Q: The target is a bacterial DUF4242 domain-containing protein.

Target sequence: MAHVLAKLRGARLVDVKAQLDKDAASHADQGMYLEHLWQNAEDPAEVLFLFQVTDLDHCRQLVKKNHAQARRQDPAVSLPEMIFLEGL

Starting minibinder: SEEEEMKINREMIKMYRKLKKRFRKLEKQLRKLKKEGKENSKEYKKIKKKAKKVQAVLVLFALVFAFLGPGSPQRLEVIKAAAEVLANN

Co-folded model of the target and the binder:
């Protein structure tokens, strides 16, 4: 089972949750399903969330394309750190 | 349509740039007040609150950019949120 863990800084947990809830149907269309959402207990400015993904390569390519587009518009843009995970 | 998706993407990027410019302006004001020893003033607290609101929308742009395609309705919602934050902060 594949997953993506994302780290995001500078937003409140409640705001990230609200946005992820609004986006859930669109995420599901892309094969991404939110499983967990956390605030880092040692660093409250950091929010982490875990998606189960049905197609890791598709998700990797989507993120790569979107991040490249954002960096082309603003090379200094702060984007979520993403860790792509494979399971047994 | 492909043309409509391109228009939405351009508008989203335009709003991102406006938010980033506003955030940098607010941070410059905060740095100036800090150098003047006014970190506990009502003015500093008000500007810091504005900066946090603008930053929150910038971070939500990163979420939408990272995971959603250019035709998603959530891009329009983030554009609207940006317009509201810029009007009020």

A: All structures and binding outcomes here are computed rather than measured.

Q: Is binding to the target enhanced by the binder edit A66D?

A: No, predicted binding is diminished. The binder's Ala66, on helix 2, rests against target Pro80, and with aspartate there the complex cannot be modelled with confidence. A charge is probably costly to bury beside that nonpolar ring. The starting design remains the incumbent, the best so far and the basis for the next step.

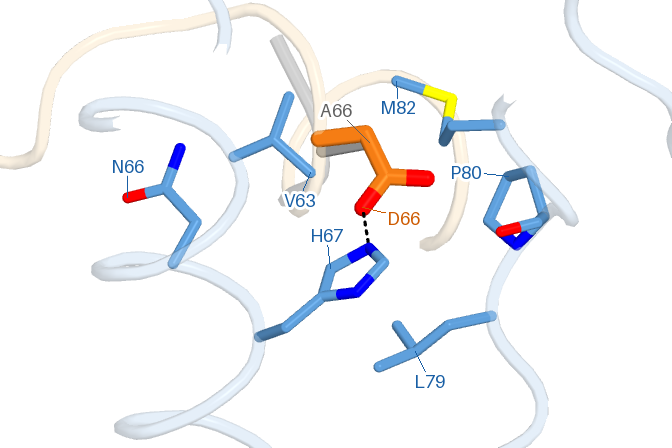
A66D near target Asn66, His67 and Pro80, with the old side chain gray, the new one orange and target residues blue. Dashes in these pictures mark polar contacts in a single prediction; the description keeps to bonds found in a majority of the models.

Q: Compared with the incumbent, does the K52N version have improved binding?

A: Yes, predicted binding improves. Lys52 on binder helix 2 has no lasting partner, whereas Asn52 lies against target Arg12. Binder Val59 also gains target Asp15 and Val16, and binder Ala62 replaces Leu63 against target Leu8. The benefit may come from the new contact, these wider shifts, or both. K52N is carried forward.

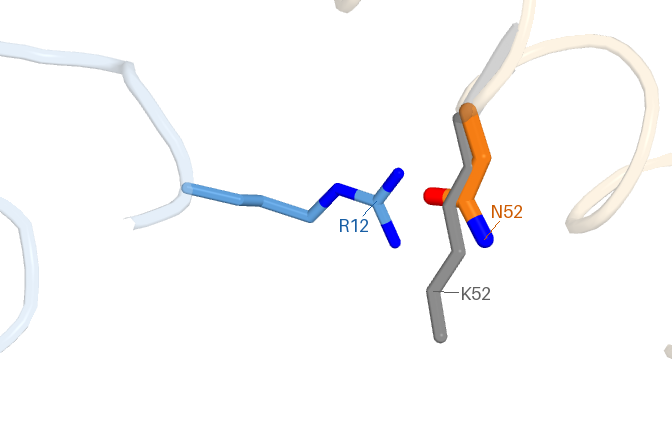
K52N beside target Arg12, with the old binder laid onto the new pose.

Q: Explain what N52Q does to binding.

A: It leaves predicted binding about the same. Glutamine keeps the amide but is one carbon longer, and it loses steady contact with target Arg12. Binder Val59 also lets go of target Asp15, and binder Ala62 of target Leu8, so none of these contacts seems decisive. Asn52 stays.

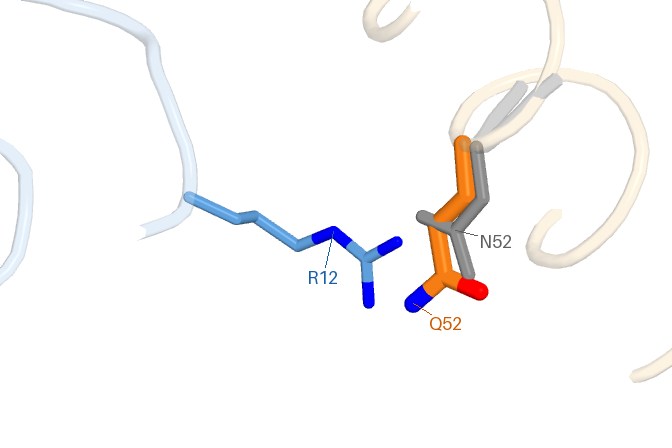
N52Q next to target Arg12.

Q: What does F67W do to binding?

A: It weakens predicted binding. Phe67 on binder helix 2 nestles among target Met32, Phe49, Phe51 and Met82, while the tryptophan version has no reliable placement. The larger double ring may not fit this hydrophobic pocket. The incumbent keeps Phe67.

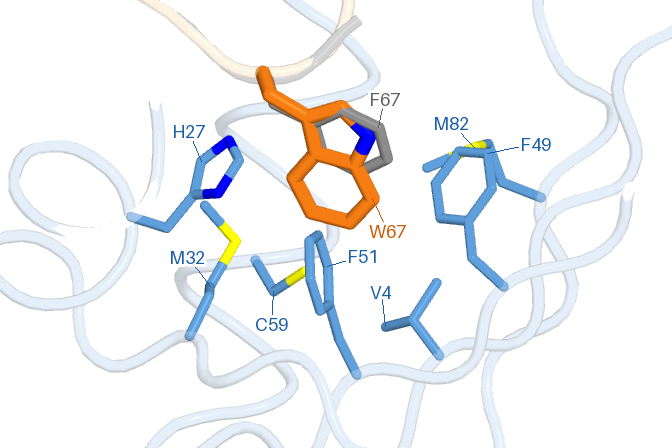
F67W among target Met32, Phe49, Phe51 and Met82.

Q: Is binding enhanced by the F67M variant?

A: No, it is diminished in the prediction. Methionine still reaches target Met32, Phe51 and Met82 but misses Phe49. Elsewhere, binder Val59 loses target Asp15 and Val16, and binder Lys20 replaces Arg17 in a salt bridge to target Asp74. A flexible chain probably fills this aromatic pocket less well than a flat ring, and the edit is dropped.

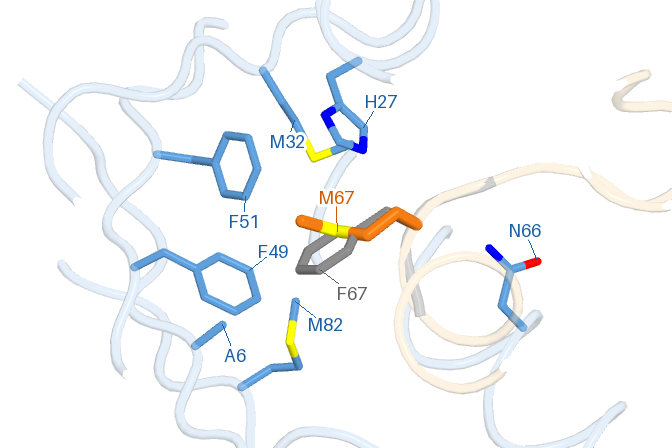
F67M with target Met32, Phe49, Phe51 and Met82.

Q: Against the incumbent, has binding improved in the L63W version?

A: No, predicted binding declines sharply. Leu63 on binder helix 2 fits against target Gln19, Leu20 and Phe49. Tryptophan leaves the binding arrangement uncertain, which suggests that the space suits a leucine but cannot take much more bulk. Leu63 is retained.

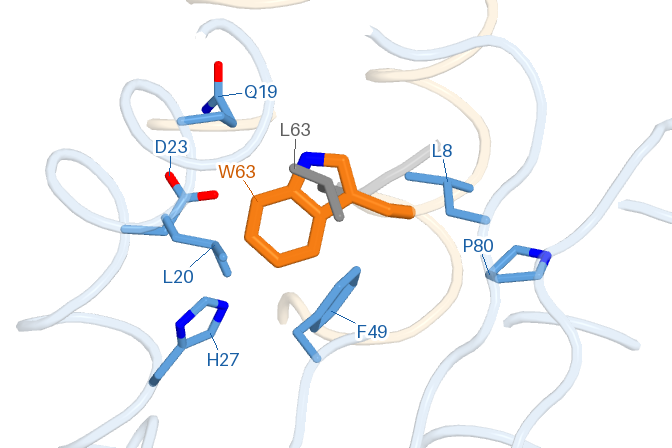
L63W amid target Leu8, Gln19, Leu20 and Phe49.

Q: Explain how R10H affects binding.

A: Computed binding is essentially unchanged. Arg10 on binder helix 1 only grazes target Gln73, and histidine makes no persistent contact, so there is apparently little to lose. The incumbent stands.

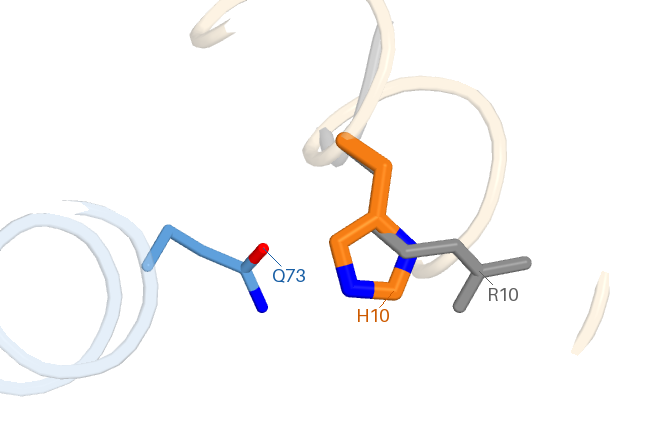
R10H near target Gln73.

Q: What does F67D do to binding?

A: It greatly weakens predicted binding. The binder gives up the ring that meets target Met32, Phe49, Phe51 and Met82, and no dependable complex emerges. Aspartate would both underfill the pocket and bring a charge into oily surroundings, which may be why it fares so poorly. Phe67 stays.

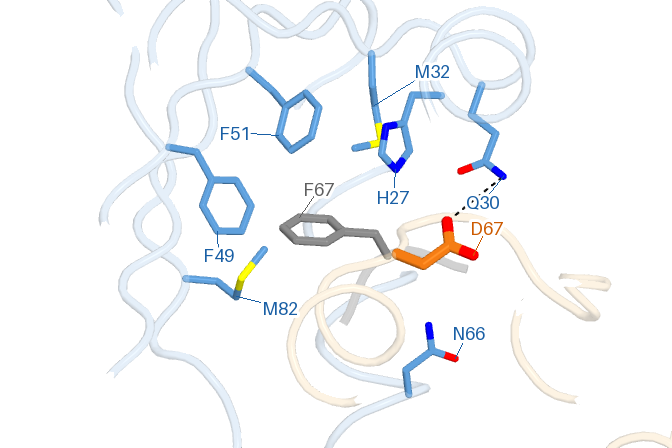
F67D facing target Met32, Phe49, Phe51 and Met82.

Q: Does the Y16L variant enhance binding?

A: No, predicted binding is essentially unaltered. Tyr16 on binder helix 1 leans on target Val77 and hydrogen-bonds to the backbone of Ser78; leucine merely brushes target Asp74 and Val77. Among other shifts, the salt bridge to Asp74 passes from binder Arg17 to Lys20. The tyrosine's hydrogen bond looks dispensable, but the edit is not adopted.

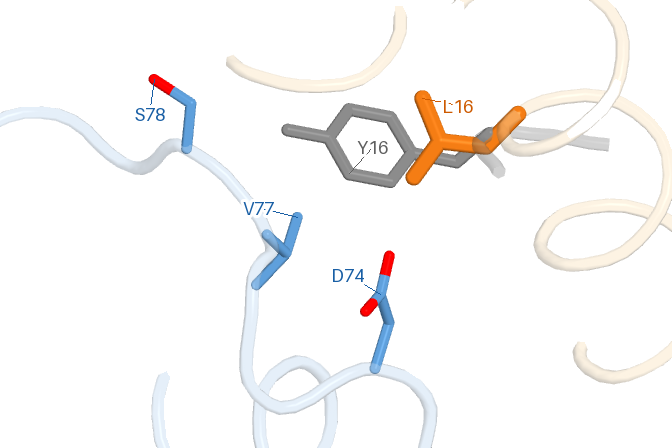
Y16L alongside target Asp74, Val77 and Ser78.

Q: Compared with the incumbent, does N9L improve binding?

A: Yes, predicted binding improves greatly. Asn9 on binder helix 1 hardly reaches target Gln69, whereas leucine settles against both Gln69 and Gln73. Binder Leu68, in a loop, also gains contact with target Asp23. Glutamine has a polar tip but a hydrocarbon stem, and leucine plausibly covers those stems better than asparagine can. N9L joins K52N in the incumbent.

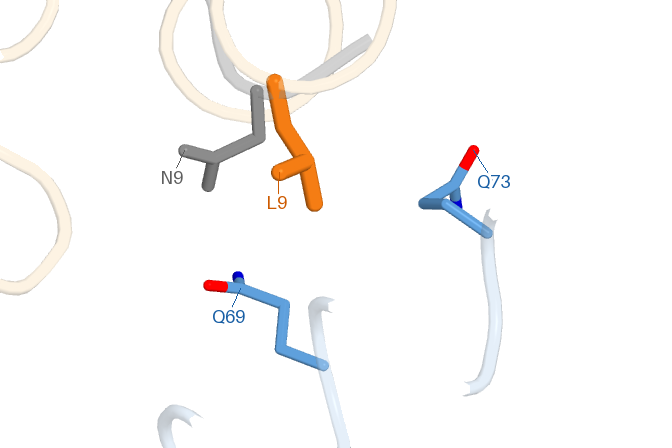
N9L beside target Gln69 and Gln73.

Q: Explain what L60F does to binding.

A: It enhances predicted binding. At this position on binder helix 2, both leucine and phenylalanine lie against target Gln19. Since the partner is the same, the contacts do not explain the gain. L60F is carried forward.

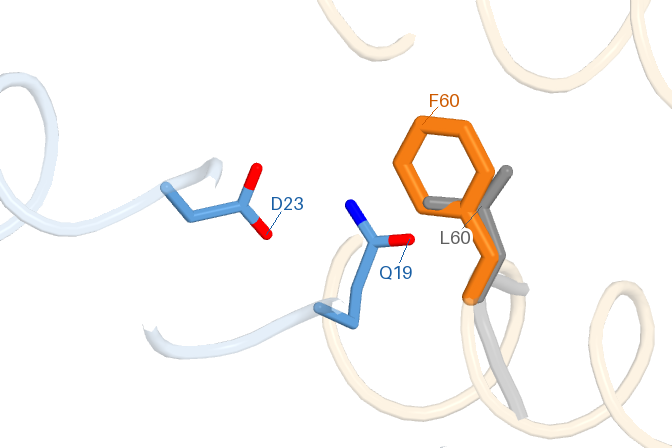
L60F near target Gln19 and Asp23.

Q: What does F60N do to binding?

A: Nothing notable; modelled binding holds steady. Asparagine still meets target Gln19, while binder Leu63 gains target Val16 and binder Glu77 forms a salt bridge with target Lys22. These additions may offset the loss of the ring, so an aromatic residue does not appear essential here. The incumbent keeps Phe60.

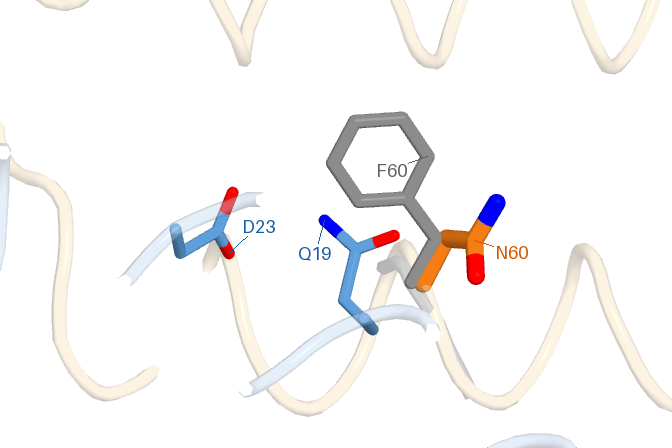
F60N with target Gln19 and Asp23.

Q: Is binding enhanced by the A62V variant?

A: No, the prediction is much the same. Ala62 on binder helix 2 touches target Leu8, and valine extends that to Ser78 and Pro80. There seems to be room for a slightly larger side chain, but touching more of the target brings no clear reward. Ala62 remains.

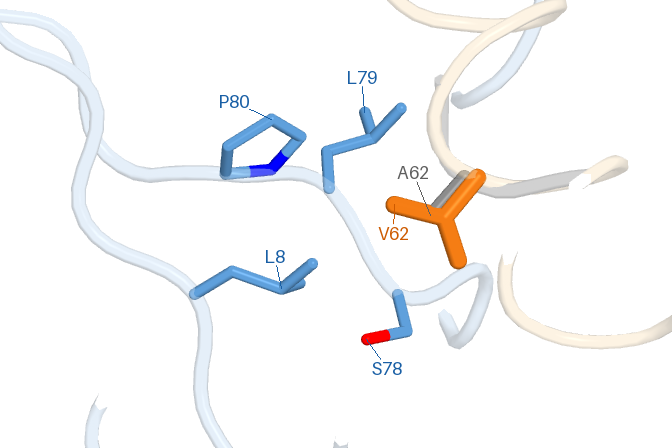
A62V among target Leu8, Ser78 and Pro80.

Q: Relative to the incumbent, does the Y16H version bind better?

A: No, predicted binding is on a par. Histidine keeps the contact with target Val77 but lacks the hydrogen bond to the Ser78 backbone, and binder Gln55 picks up target Arg12. Once again, that bond appears to contribute little. Tyr16 stays.

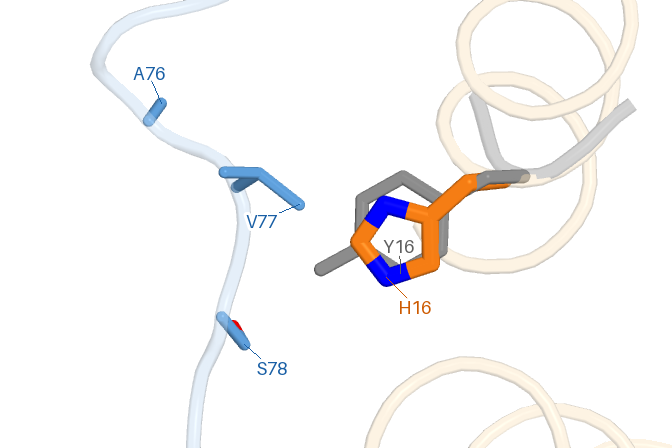
Y16H next to target Ala76, Val77 and Ser78.

Q: Explain the effect of Q55N on binding.

A: It leaves expected binding essentially unchanged. Gln55 on binder helix 2 hydrogen-bonds to the backbone of target Gly10, and the shorter asparagine does too. Either amide can apparently reach this target loop. The incumbent is kept.

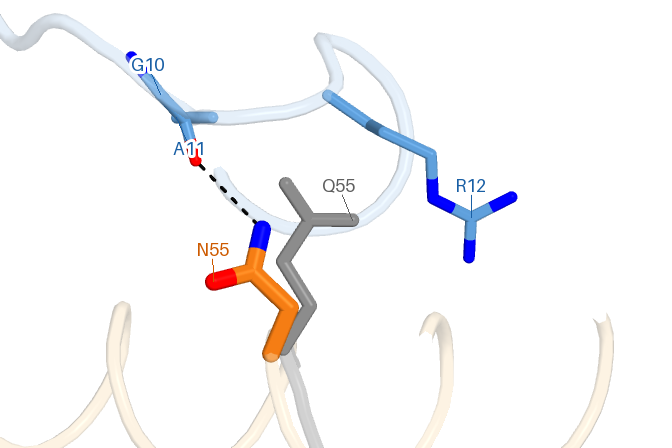
Q55N by target Gly10, Ala11 and Arg12.

Q: What does N52R do to binding?

A: Very little; predicted binding holds steady. Like asparagine, arginine lies against target Arg12, though it brings like charges close together. Binder Arg17 also gains a hydrogen bond to the backbone of target Gln73. Since a positive charge is tolerated here, relief of repulsion alone is a doubtful explanation for the earlier K52N result. Asn52 is retained.

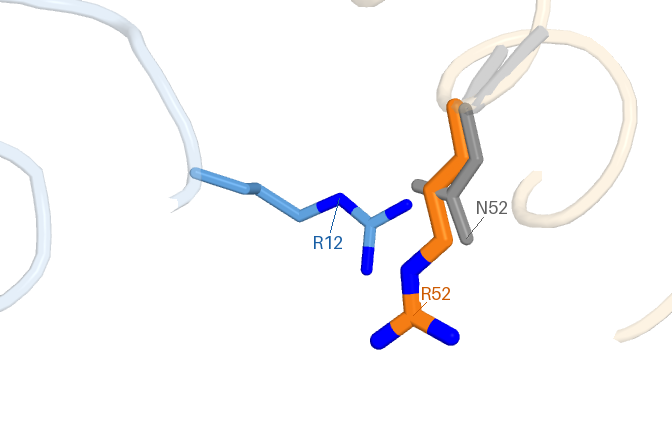
N52R beside target Arg12.

Q: Is binding to the target enhanced by A66Y?

A: No, predicted binding is greatly diminished. Tyrosine keeps the binder alanine's contact with target Pro80 and its backbone hydrogen bond to target Asn66. It adds contacts with target His67, Leu79 and Met82, plus hydrogen bonds to the target backbone from Leu79 to Glu81. However, binder Phe67 loses target Val63, and binder Ile13 loses target Asp74. The bulky ring may disturb the surrounding fit, although the contacts alone do not account for so large a drop. Ala66 stays.

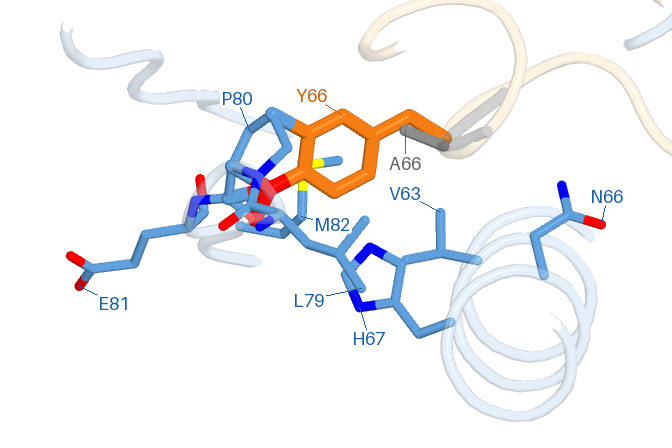
A66Y amid target Asn66, His67, Leu79, Pro80, Glu81 and Met82.

Q: Compared with the incumbent, has the L9I version improved binding?

A: No, computed binding is comparable. Isoleucine sits against target Gln69 and Gln73 just as leucine does, suggesting that a nonpolar side chain of this size matters more than where it branches. The incumbent keeps Leu9.

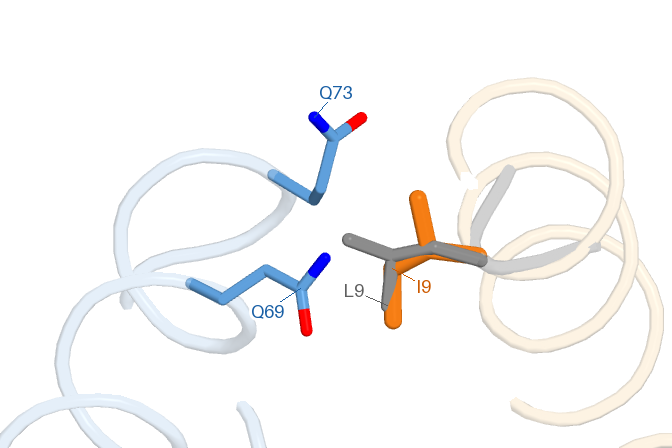
L9I alongside target Gln69 and Gln73.

Q: Explain what Y16R does to binding.

A: It leaves predicted binding about where it is. Arginine rests along target Val77 and Ser78 without the tyrosine's hydrogen bond to the backbone. This binder position seems to accept quite different chemistries, and Tyr16 remains.

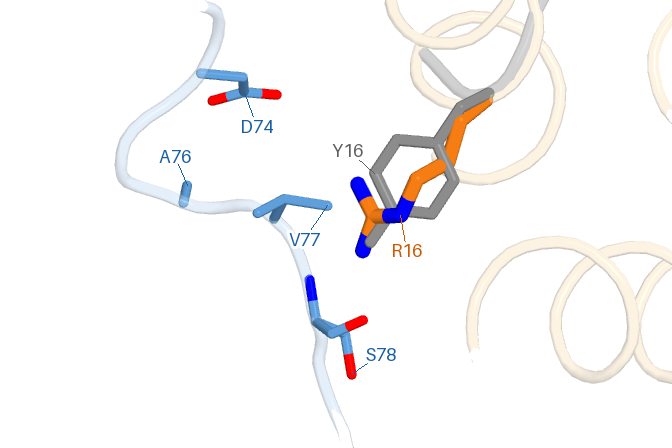
Y16R near target Asp74, Val77 and Ser78.

Q: Which design is best overall?

A: The incumbent carrying N9L, K52N and L60F. It is predicted to bind far better than the starting design, and its interface is modelled with confidence.

Its sequence: SEEEEMKILREMIKMYRKLKKRFRKLEKQLRKLKKEGKENSKEYKKIKKKANKVQAVLVFFALVFAFLGPGSPQRLEVIKAAAEVLANN

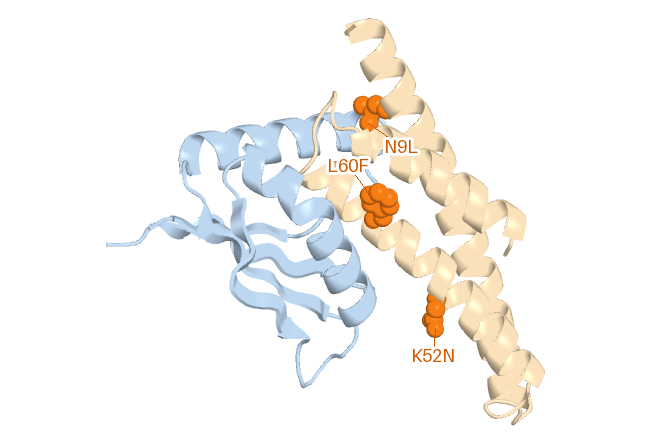
The whole final complex, with the target pale blue, the binder pale orange and the side chains changed by N9L, K52N and L60F as orange spheres.

Q: What does this target want from a binder?

A: The predictions favor a closely fitted hydrophobic centre on binder helix 2. That means phenylalanine at 67 for the pocket of target Met32, Phe49, Phe51, Val63 and Met82; leucine at 63 against target Gln19, Leu20 and Phe49; and a small alanine at 66 against target Pro80.

Around that centre, they favor leucine or isoleucine at binder position 9, across target Gln69 and Gln73. At binder position 52, near target Arg12, asparagine is preferred to lysine, with glutamine and arginine about level with asparagine. At binder position 60, beside target Gln19, phenylalanine is preferred to leucine, yet asparagine does about as well. Binder positions 10, 16, 55 and 62 tolerate the replacements tried.

The predictions argue against aspartate at binder positions 66 and 67, oversized rings at 63, 66 and 67, and methionine in place of Phe67. In this central patch, matching size and shape appears to count for more than adding contacts.